Substitutions in a minibinder against a Eubacteriales protein

The target is the large polyvalent protein associated domain-containing protein from Eubacteriales, or possibly one domain of it.

Target sequence: MSDIEEILAALTPKWFDRATVYTGSEGEFRYRFRREKETVSAAVYTRLCYEKAEDVEEREFPRDEQGVESLRQWVAERYQSFLSSNKG

Starting binder sequence: HLPFRLKIGERALVISRSGKVGLLVEKKPGRVRFTIGWMKDGELEVYVNSFPVEKPYVELEEVKRNVIKWLKETLIWEEVKPEMEEIFKLMQ

Folding the sequences together gives this model.
């Protein structure tokens, strides 16, 4: 299991109480979560940082069990799409 | 004699003296995960990444090289450099 798969599997609504911003990478694939009051903003991009990347895709999810599941599925799908687009 | 070697299943947490930056390193089968916690403007920001290490252990120089590389690629290095250099010194 890759690191991103382990991290996504561990997400729960309470998990997001640990930090305001959580940023990670899996190779050149990058993701960022920002905790809001009732939602979580999730972003994916491929280089530099969230503030300077030109290819940011971003989406908000409710901070409940269904929203976290949707977030998990969306990020996993984006990661798989990234892997397919960046093969060799 | 050897300053730092982390074997599979082991982890090391080192925090700068100011408490503003911390580095957690975890050796896993085939990879190393590192997590950086940074108290930036009163809020905790967390950064995580991994790099492959097929050997059943990792030494400090390999951790340092990969952490710095990623911090530079994400444009964080210059902001945390003094704290990170202290952390690496403490790991020796």
């Amino acid at each position: 299991m890759s690191d991103i798969e382990e991290i996504l599997a561990a997400l729960t609504p309470k998990w997001f109480d640990r930090a305001t911003v959580y940023t990670g990478s899996e190779g050149e694939f990058r993701y960022r979560f920002r905790r809001e009051k009732e939602t979580v903003s999730a972003a994916v991009y491929t280089r530099l940082c969230y503030e300077k990347a030109e290819d940011v895709e971003e989406r908000e999810f409710p901070r409940d069990e269904q929203g976290v599941e949707s977030l998990r599925q969306w990020v996993a799908e984006r990661y798989q799409s990234f892997l397919s687009s960046n093969k060799g | 004699h050897l300053p730092f070697r982390l074997k599979i299943g082991e982890r090391a947490l080192v925090i700068s003296r100011s408490g503003k930056v911390g580095l957690l390193v975890e050796k896993k089968p085939g990879r190393v995960r590192f997590t950086i916690g940074w108290m930036k403007d009163g809020e905790l920001e967390v950064y995580v990444n991994s790099f492959p290490v097929e050997k059943p252990y990792v030494e400090l120089e390999e951790v340092k090289r990969n952490v710095i590389k990623w911090l530079k690629e994400t444009l964080i290095w210059e902001e945390v450099k003094p704290e990170m250099e202290e952390i690496f010194k403490l790991m020796q």

All structures and effects on binding described here are computed by a structure prediction model, and none has been measured in a laboratory.

1. With the starting binder as the parent sequence, what does L44V in its fifth strand do? Prediction: Computed binding goes down, and Leu44 stays. Leucine and valine both rest against target Ala19 and form a main-chain hydrogen bond with target Thr20. The shorter valine may fit this surface less well, but the contacts themselves do not explain the loss.

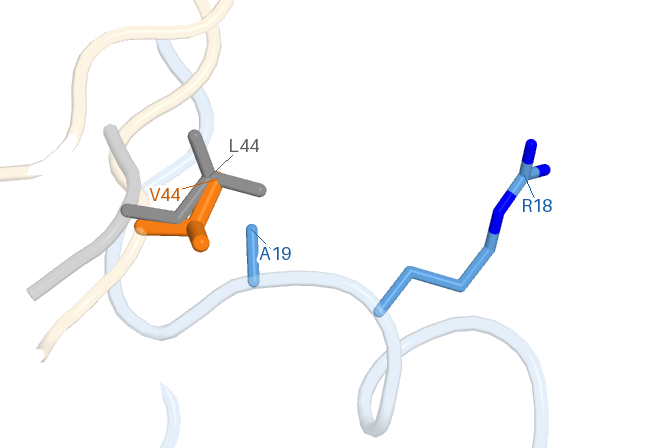
L44V beside target Arg18 and Ala19, with the old side chain in gray, the new one in orange and target residues in blue. Here and below, any dashes link polar atoms that lie close in one sampled model; the text follows the consensus of the predictions, so the two can differ.

2. How does the binder respond to E45V, one position further along the strand? Prediction: The variant is predicted to bind worse and is dropped. Valine lies against target Val21, as the glutamate does. Elsewhere, binder Lys28 loses its salt bridge to target Glu6, and binder Arg33 stops packing against target Asp3. A hydrophobic side chain opposite a hydrophobic target residue is apparently not enough.

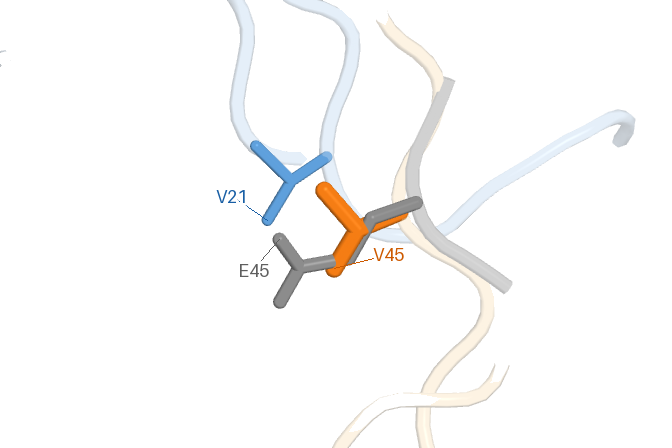
E45V shown with target Val21.

3. What if the same position takes leucine, as E45L? Prediction: This substitution is predicted to strengthen binding, and it enters the parent sequence. Leu45 keeps the contact with target Val21, and the gain comes even though the salt bridge from binder Lys28 to target Glu6 is again lost. Since valine fares differently, shape probably matters: leucine is longer and branches further from the backbone, which may let it cover Val21 better.

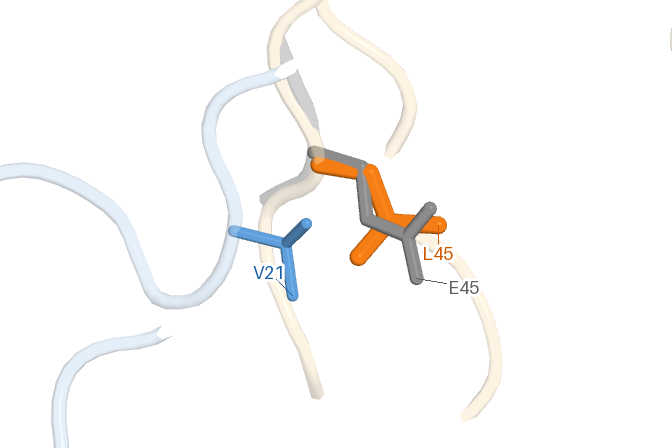
E45L shown with target Val21.

4. What follows from K28R, an exchange of positive side chains in the third strand? Prediction: The variant is a better predicted binder, and Arg28 is carried forward with Leu45. In the parent sequence Lys28 only grazes target Glu6, whereas arginine forms a salt bridge with it. The backbone of binder Leu44 also gains a hydrogen bond to target Thr20. Arginine's reach and broad guanidinium group plausibly suit this acidic target helix.

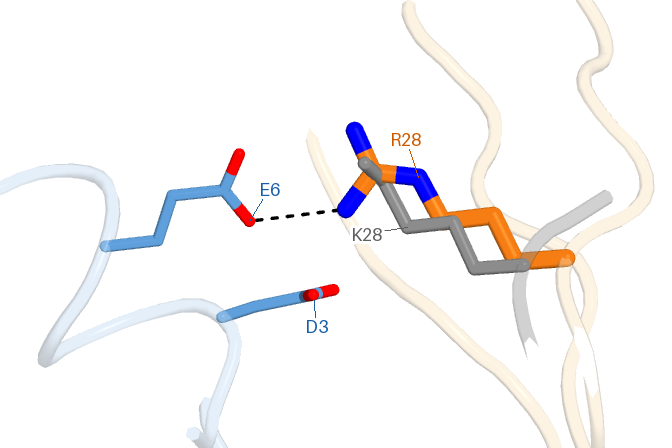
K28R with target Asp3 and Glu6.

5. How does histidine fare at that site, in R28H? Prediction: Computed binding goes down sharply, so Arg28 is retained. The salt bridge to target Glu6 disappears, and His28 finds no lasting contact with the target. Histidine is shorter than arginine and mostly uncharged at neutral pH, so it probably lacks both the length and the charge for this pairing.

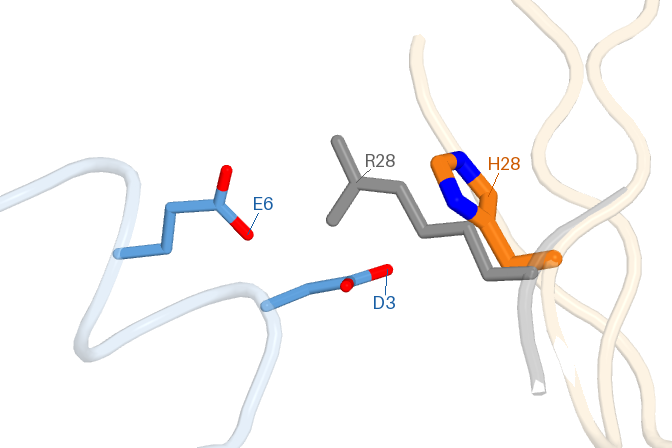
R28H with target Asp3 and Glu6.

6. What is the effect of R31L in the fourth strand? Prediction: It is predicted to be very damaging and is not kept. Binder Arg31 forms a salt bridge with target Asp3, while leucine makes no stable contact. Binder Leu44 also loses the bond it had gained to target Thr20, and binder Leu75 comes away from target Lys52. The likely main cause is the removal of a positive partner for the acidic helix.

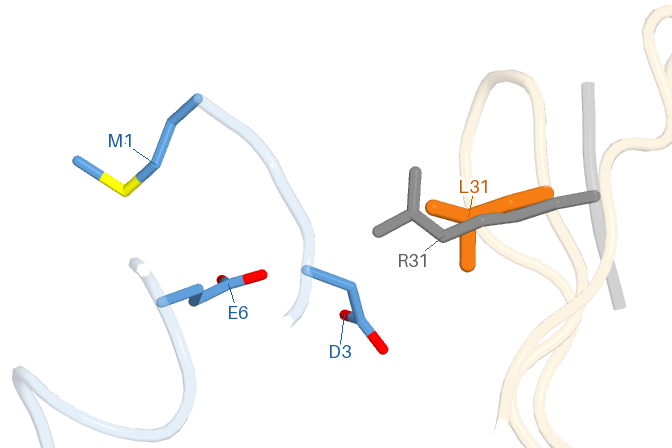
R31L with target Met1, Asp3 and Glu6.

7. In the binder's first helix, T74V replaces a hydroxyl with a methyl group. What happens? Prediction: The substitution is predicted to be tolerated, with about no change, and the parent sequence keeps Thr74. Threonine leans on target Arg30, while valine only brushes target Cys49. Binder Trp70 picks up contact with target Arg30 but gives up its hydrogen bond to target Ser25, and binder Leu44 loses its added bond to target Thr20. These shifts may roughly cancel.

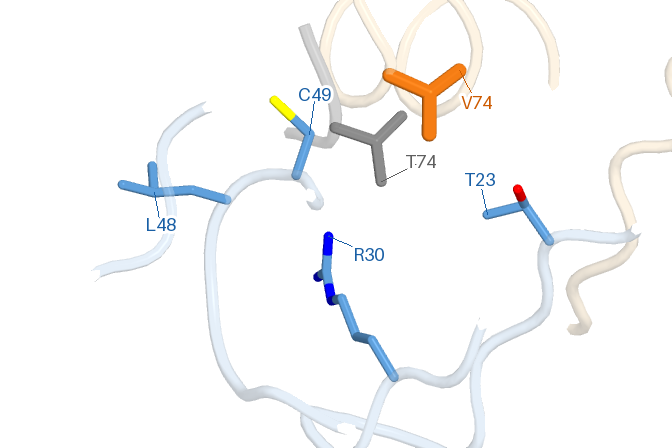
T74V with target Thr23, Arg30, Leu48 and Cys49.

8. How does L45I, which swaps leucine for its isomer, compare with the parent sequence? Prediction: The variant is predicted to bind far worse, and Leu45 remains. Isoleucine still touches target Val21. The added bond from binder Leu44 to target Thr20 is lost, but T74V loses it too without harm, so the contacts explain little. Isoleucine and valine both branch at the beta carbon, which suggests that this shape fits poorly here, although it generally suits strands.

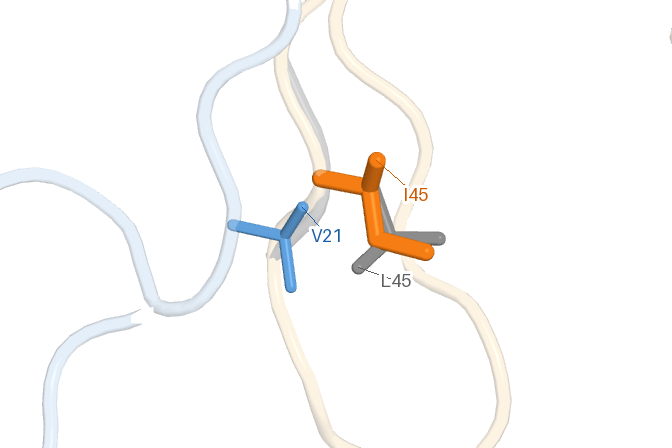
L45I shown with target Val21.

9. What does a hydrophobic side chain do in the third strand, as R28I? Prediction: It is predicted to weaken binding greatly, and the variant is set aside. Ile28 has no persistent contact to replace the salt bridge between arginine and target Glu6. Together with the histidine variant, this points to a need for a long, positively charged side chain at binder position 28.

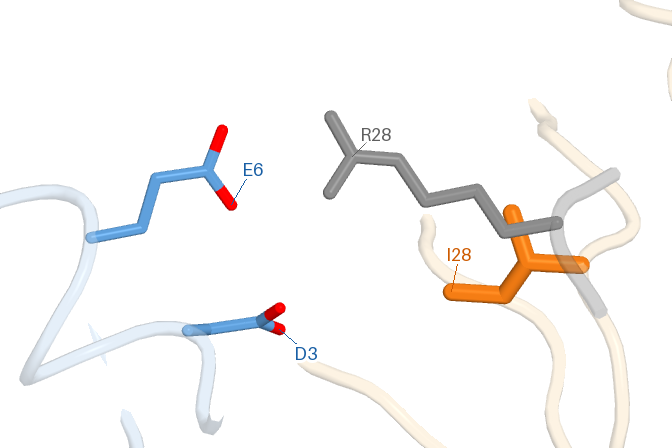
R28I with target Asp3 and Glu6.

10. V48S puts a small polar residue in the fifth strand. What is the result? Prediction: Computed binding goes up, and Ser48 joins the parent sequence. Like valine, serine contacts target Tyr22 and pairs through its backbone with target Thr23, though the main-chain bond to target Ser25 is lost. Binder Arg28 gains a salt bridge to target Asp3, and binder Trp70 trades its hydrogen bond to target Ser25 for packing against target Thr23 and Gly24. Binder Leu44 loses its added bond to target Thr20. The benefit may come from the interface settling differently around a smaller residue.

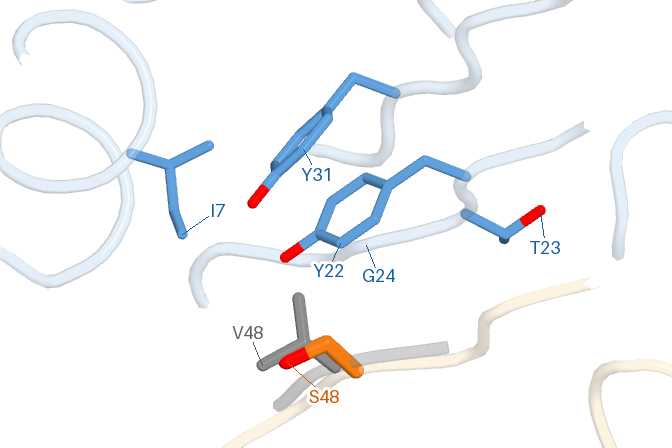
V48S with target Ile7, Tyr22, Thr23, Gly24 and Tyr31.

11. What does serine do at the neighboring position, in Y47S? Prediction: This variant is a poorer predicted binder, so Tyr47 stays. The tyrosine lies against target Thr23, whereas serine forms a hydrogen bond to it. Binder Trp70 loses its contact with that threonine, and a main-chain bond between binder Leu44 and target Val21 also goes. The new hydrogen bond seems to be worth less than the surface covered by the aromatic ring.

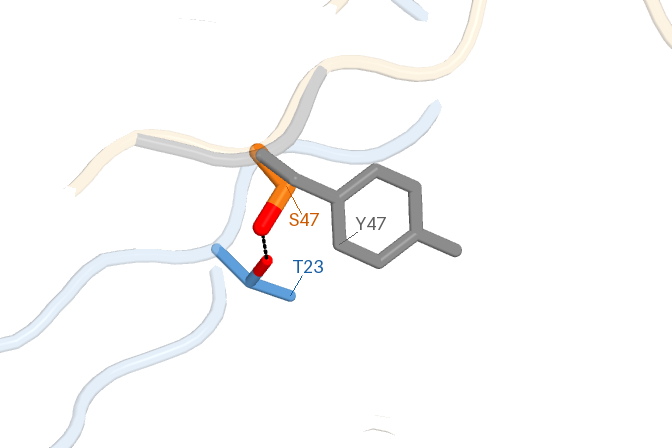
Y47S shown with target Thr23.

12. How does R33L in the fourth strand affect the design? Prediction: The substitution is predicted to weaken binding and is not carried forward. Binder Arg33 packs against target Asp3 and forms a salt bridge with target Glu6. Leucine preserves the packing but cannot make the salt bridge. With no other contact changing, the missing charge pair is the most likely explanation.

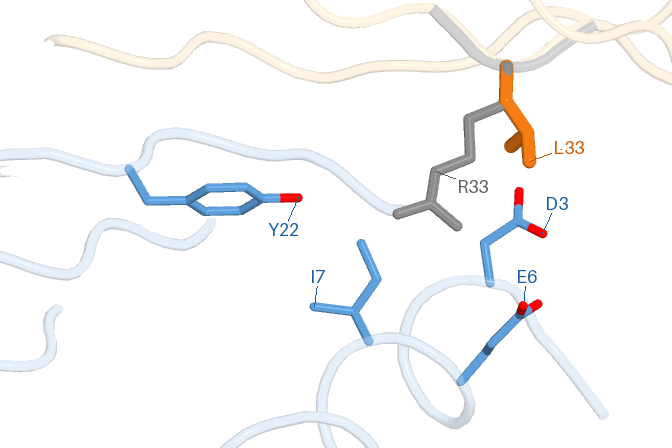
R33L with target Asp3, Glu6, Ile7 and Tyr22.

13. What about a short polar residue in the same strand, R31T? Prediction: The variant is predicted to bind worse, and the parent sequence keeps Arg31. Arginine here both rests on target Asp3 and pairs with its charge, while threonine has no sustained contact with the target. As leucine and threonine both fall short, the position appears to depend on reach and positive charge.

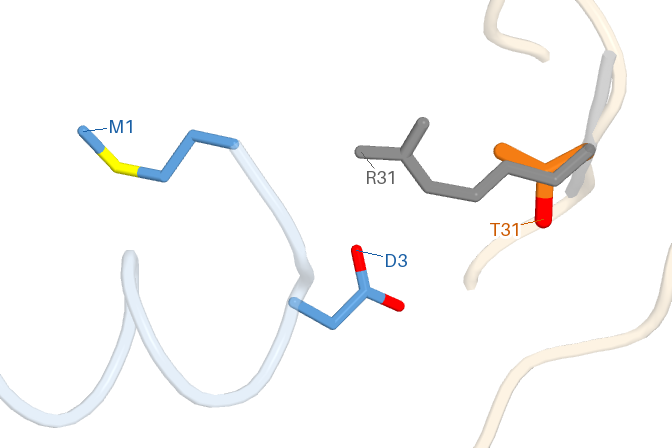
R31T with target Met1 and Asp3.

14. What happens when N49R adds a positive charge to the fifth strand? Prediction: It is predicted to be advantageous, and Arg49 becomes part of the parent sequence. Asn49 hardly reaches target Ser25, but arginine forms a hydrogen bond with it, despite sitting near the like charge of target Arg30. Binder Arg31 gains a hydrogen bond to the backbone of target Met1, and binder Glu73 gains contact with target Leu48. In exchange, target Asp3 loses its salt bridge with binder Arg28 and its packing with binder Arg31, and binder Trp70 leaves target Thr23. The new contacts presumably outweigh these losses and any repulsion.

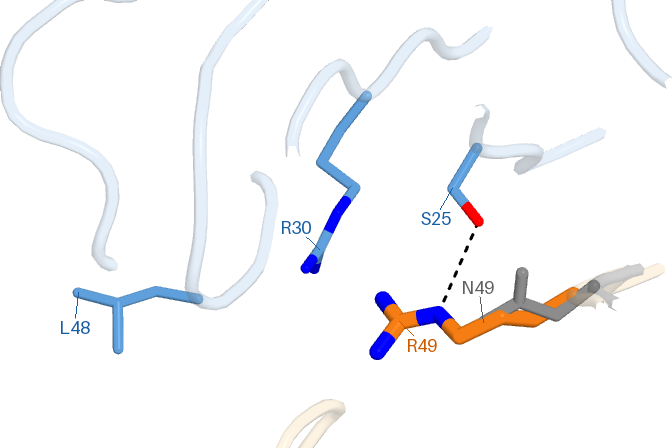
N49R with target Ser25, Arg30 and Leu48.

15. With Arg49 in place, what does restoring the binder's original valine through S48V do? Prediction: Computed binding is essentially unchanged, and Ser48 stays. Either residue touches target Tyr22 and makes a main-chain hydrogen bond with target Thr23. Serine's earlier advantage does not show up here, which suggests that the value of a substitution can depend on its neighbors.

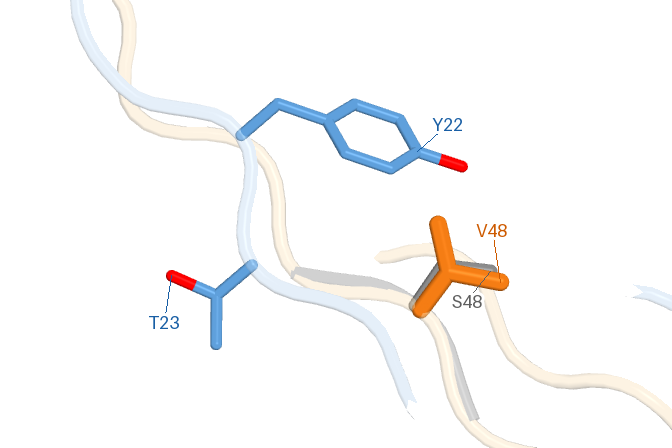
S48V with target Tyr22 and Thr23.

16. How does the middle of the fifth strand respond to an aromatic ring, in V46F? Prediction: The variant is a much poorer predicted binder and is discarded. Phenylalanine still contacts target Ala19 and Tyr22 and keeps the main-chain bond to target Val21, but it loses the one to target Thr23. Binder Glu73 also loses its salt bridge to target Arg30 and its contact with target Leu48. The bulky ring may wedge the paired strands apart and shift the binder's helix.

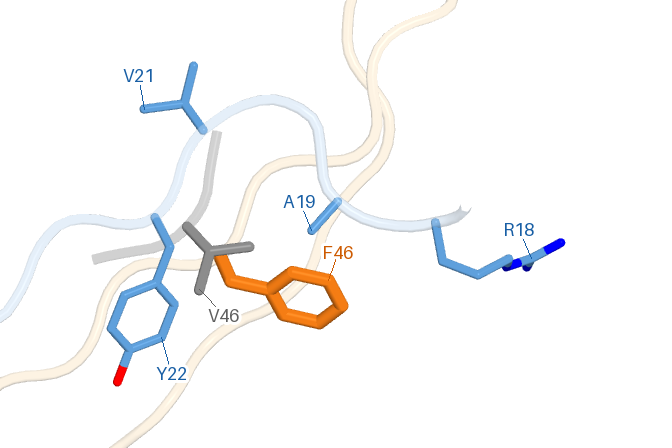
V46F with target Arg18, Ala19, Val21 and Tyr22.

17. What is the outcome of L45Q, which places a neutral amide in the fifth strand? Prediction: Computed binding goes down steeply, and Leu45 is kept. Glutamine still lies against target Val21, yet binder Arg49 loses its hydrogen bond to target Ser25, and binder Glu73 parts from target Arg30 and Leu48. An amide is probably a poorer match than leucine for the nonpolar valine, and the altered fit may spread along the interface.

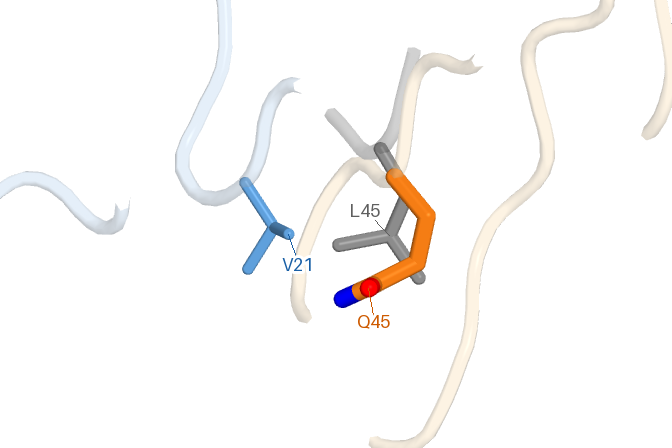
L45Q shown with target Val21.

18. How does a positive charge fare there, in L45R? Prediction: It is predicted to be strongly damaging, and the parent sequence stands. Arg45 keeps the contact with target Val21 but brings its charge close to target Arg32 and Arg34. Binder Arg49 and Glu73 lose the same contacts as with glutamine. Repulsion may contribute, but neutral glutamine also causes a large drop, so losing leucine's nonpolar fit could be the common cause.

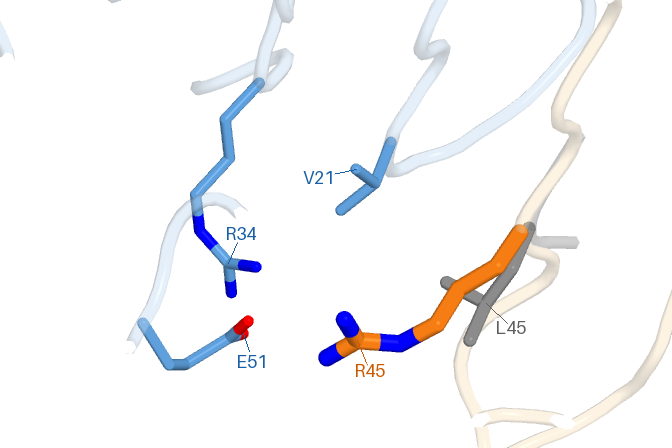
L45R with target Val21, Arg34 and Glu51.

The best design overall carries K28R, E45L, V48S and N49R. It is predicted to bind far better than the starting binder, and its interface is modelled with confidence.

Final binder sequence: HLPFRLKIGERALVISRSGKVGLLVEKRPGRVRFTIGWMKDGELLVYSRSFPVEKPYVELEEVKRNVIKWLKETLIWEEVKPEMEEIFKLMQ

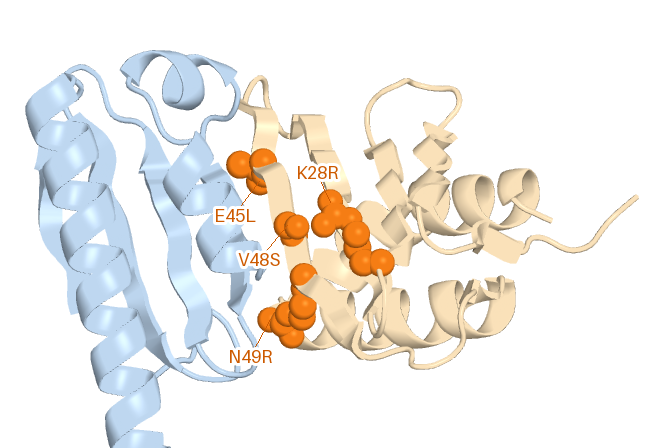
The final complex, with the target in pale blue, the binder in pale orange and the side chains that differ from the start as orange spheres.

The predictions favor a binder whose fifth strand pairs, backbone to backbone, with target Thr20, Val21 and Thr23 through binder positions 44, 46 and 48. Along that strand they prefer leucine to valine at 44, valine to a bulky phenylalanine at 46, and tyrosine to serine at 47. Position 45, opposite target Val21, is selective for leucine, and the beta-branched, polar and charged alternatives tried there are best avoided. Arginine is favored at binder position 49, where it reaches target Ser25, and once it is present position 48 accepts serine or valine.

The predictions also favor arginines at binder positions 28, 31 and 33, facing Asp3 and Glu6 on the target's helix. Every shorter, uncharged replacement tried at these sites lowers computed binding. Around this core, binder Glu43 and Glu73 pair with target Arg34 and Arg30, respectively, and binder Leu75 rests against target Cys49 and Lys52, although no variant tests these binder residues directly. In the models, this target is best served by intact strand pairing, side chains closely matched in shape along that strand, and long positive side chains at its acidic helix.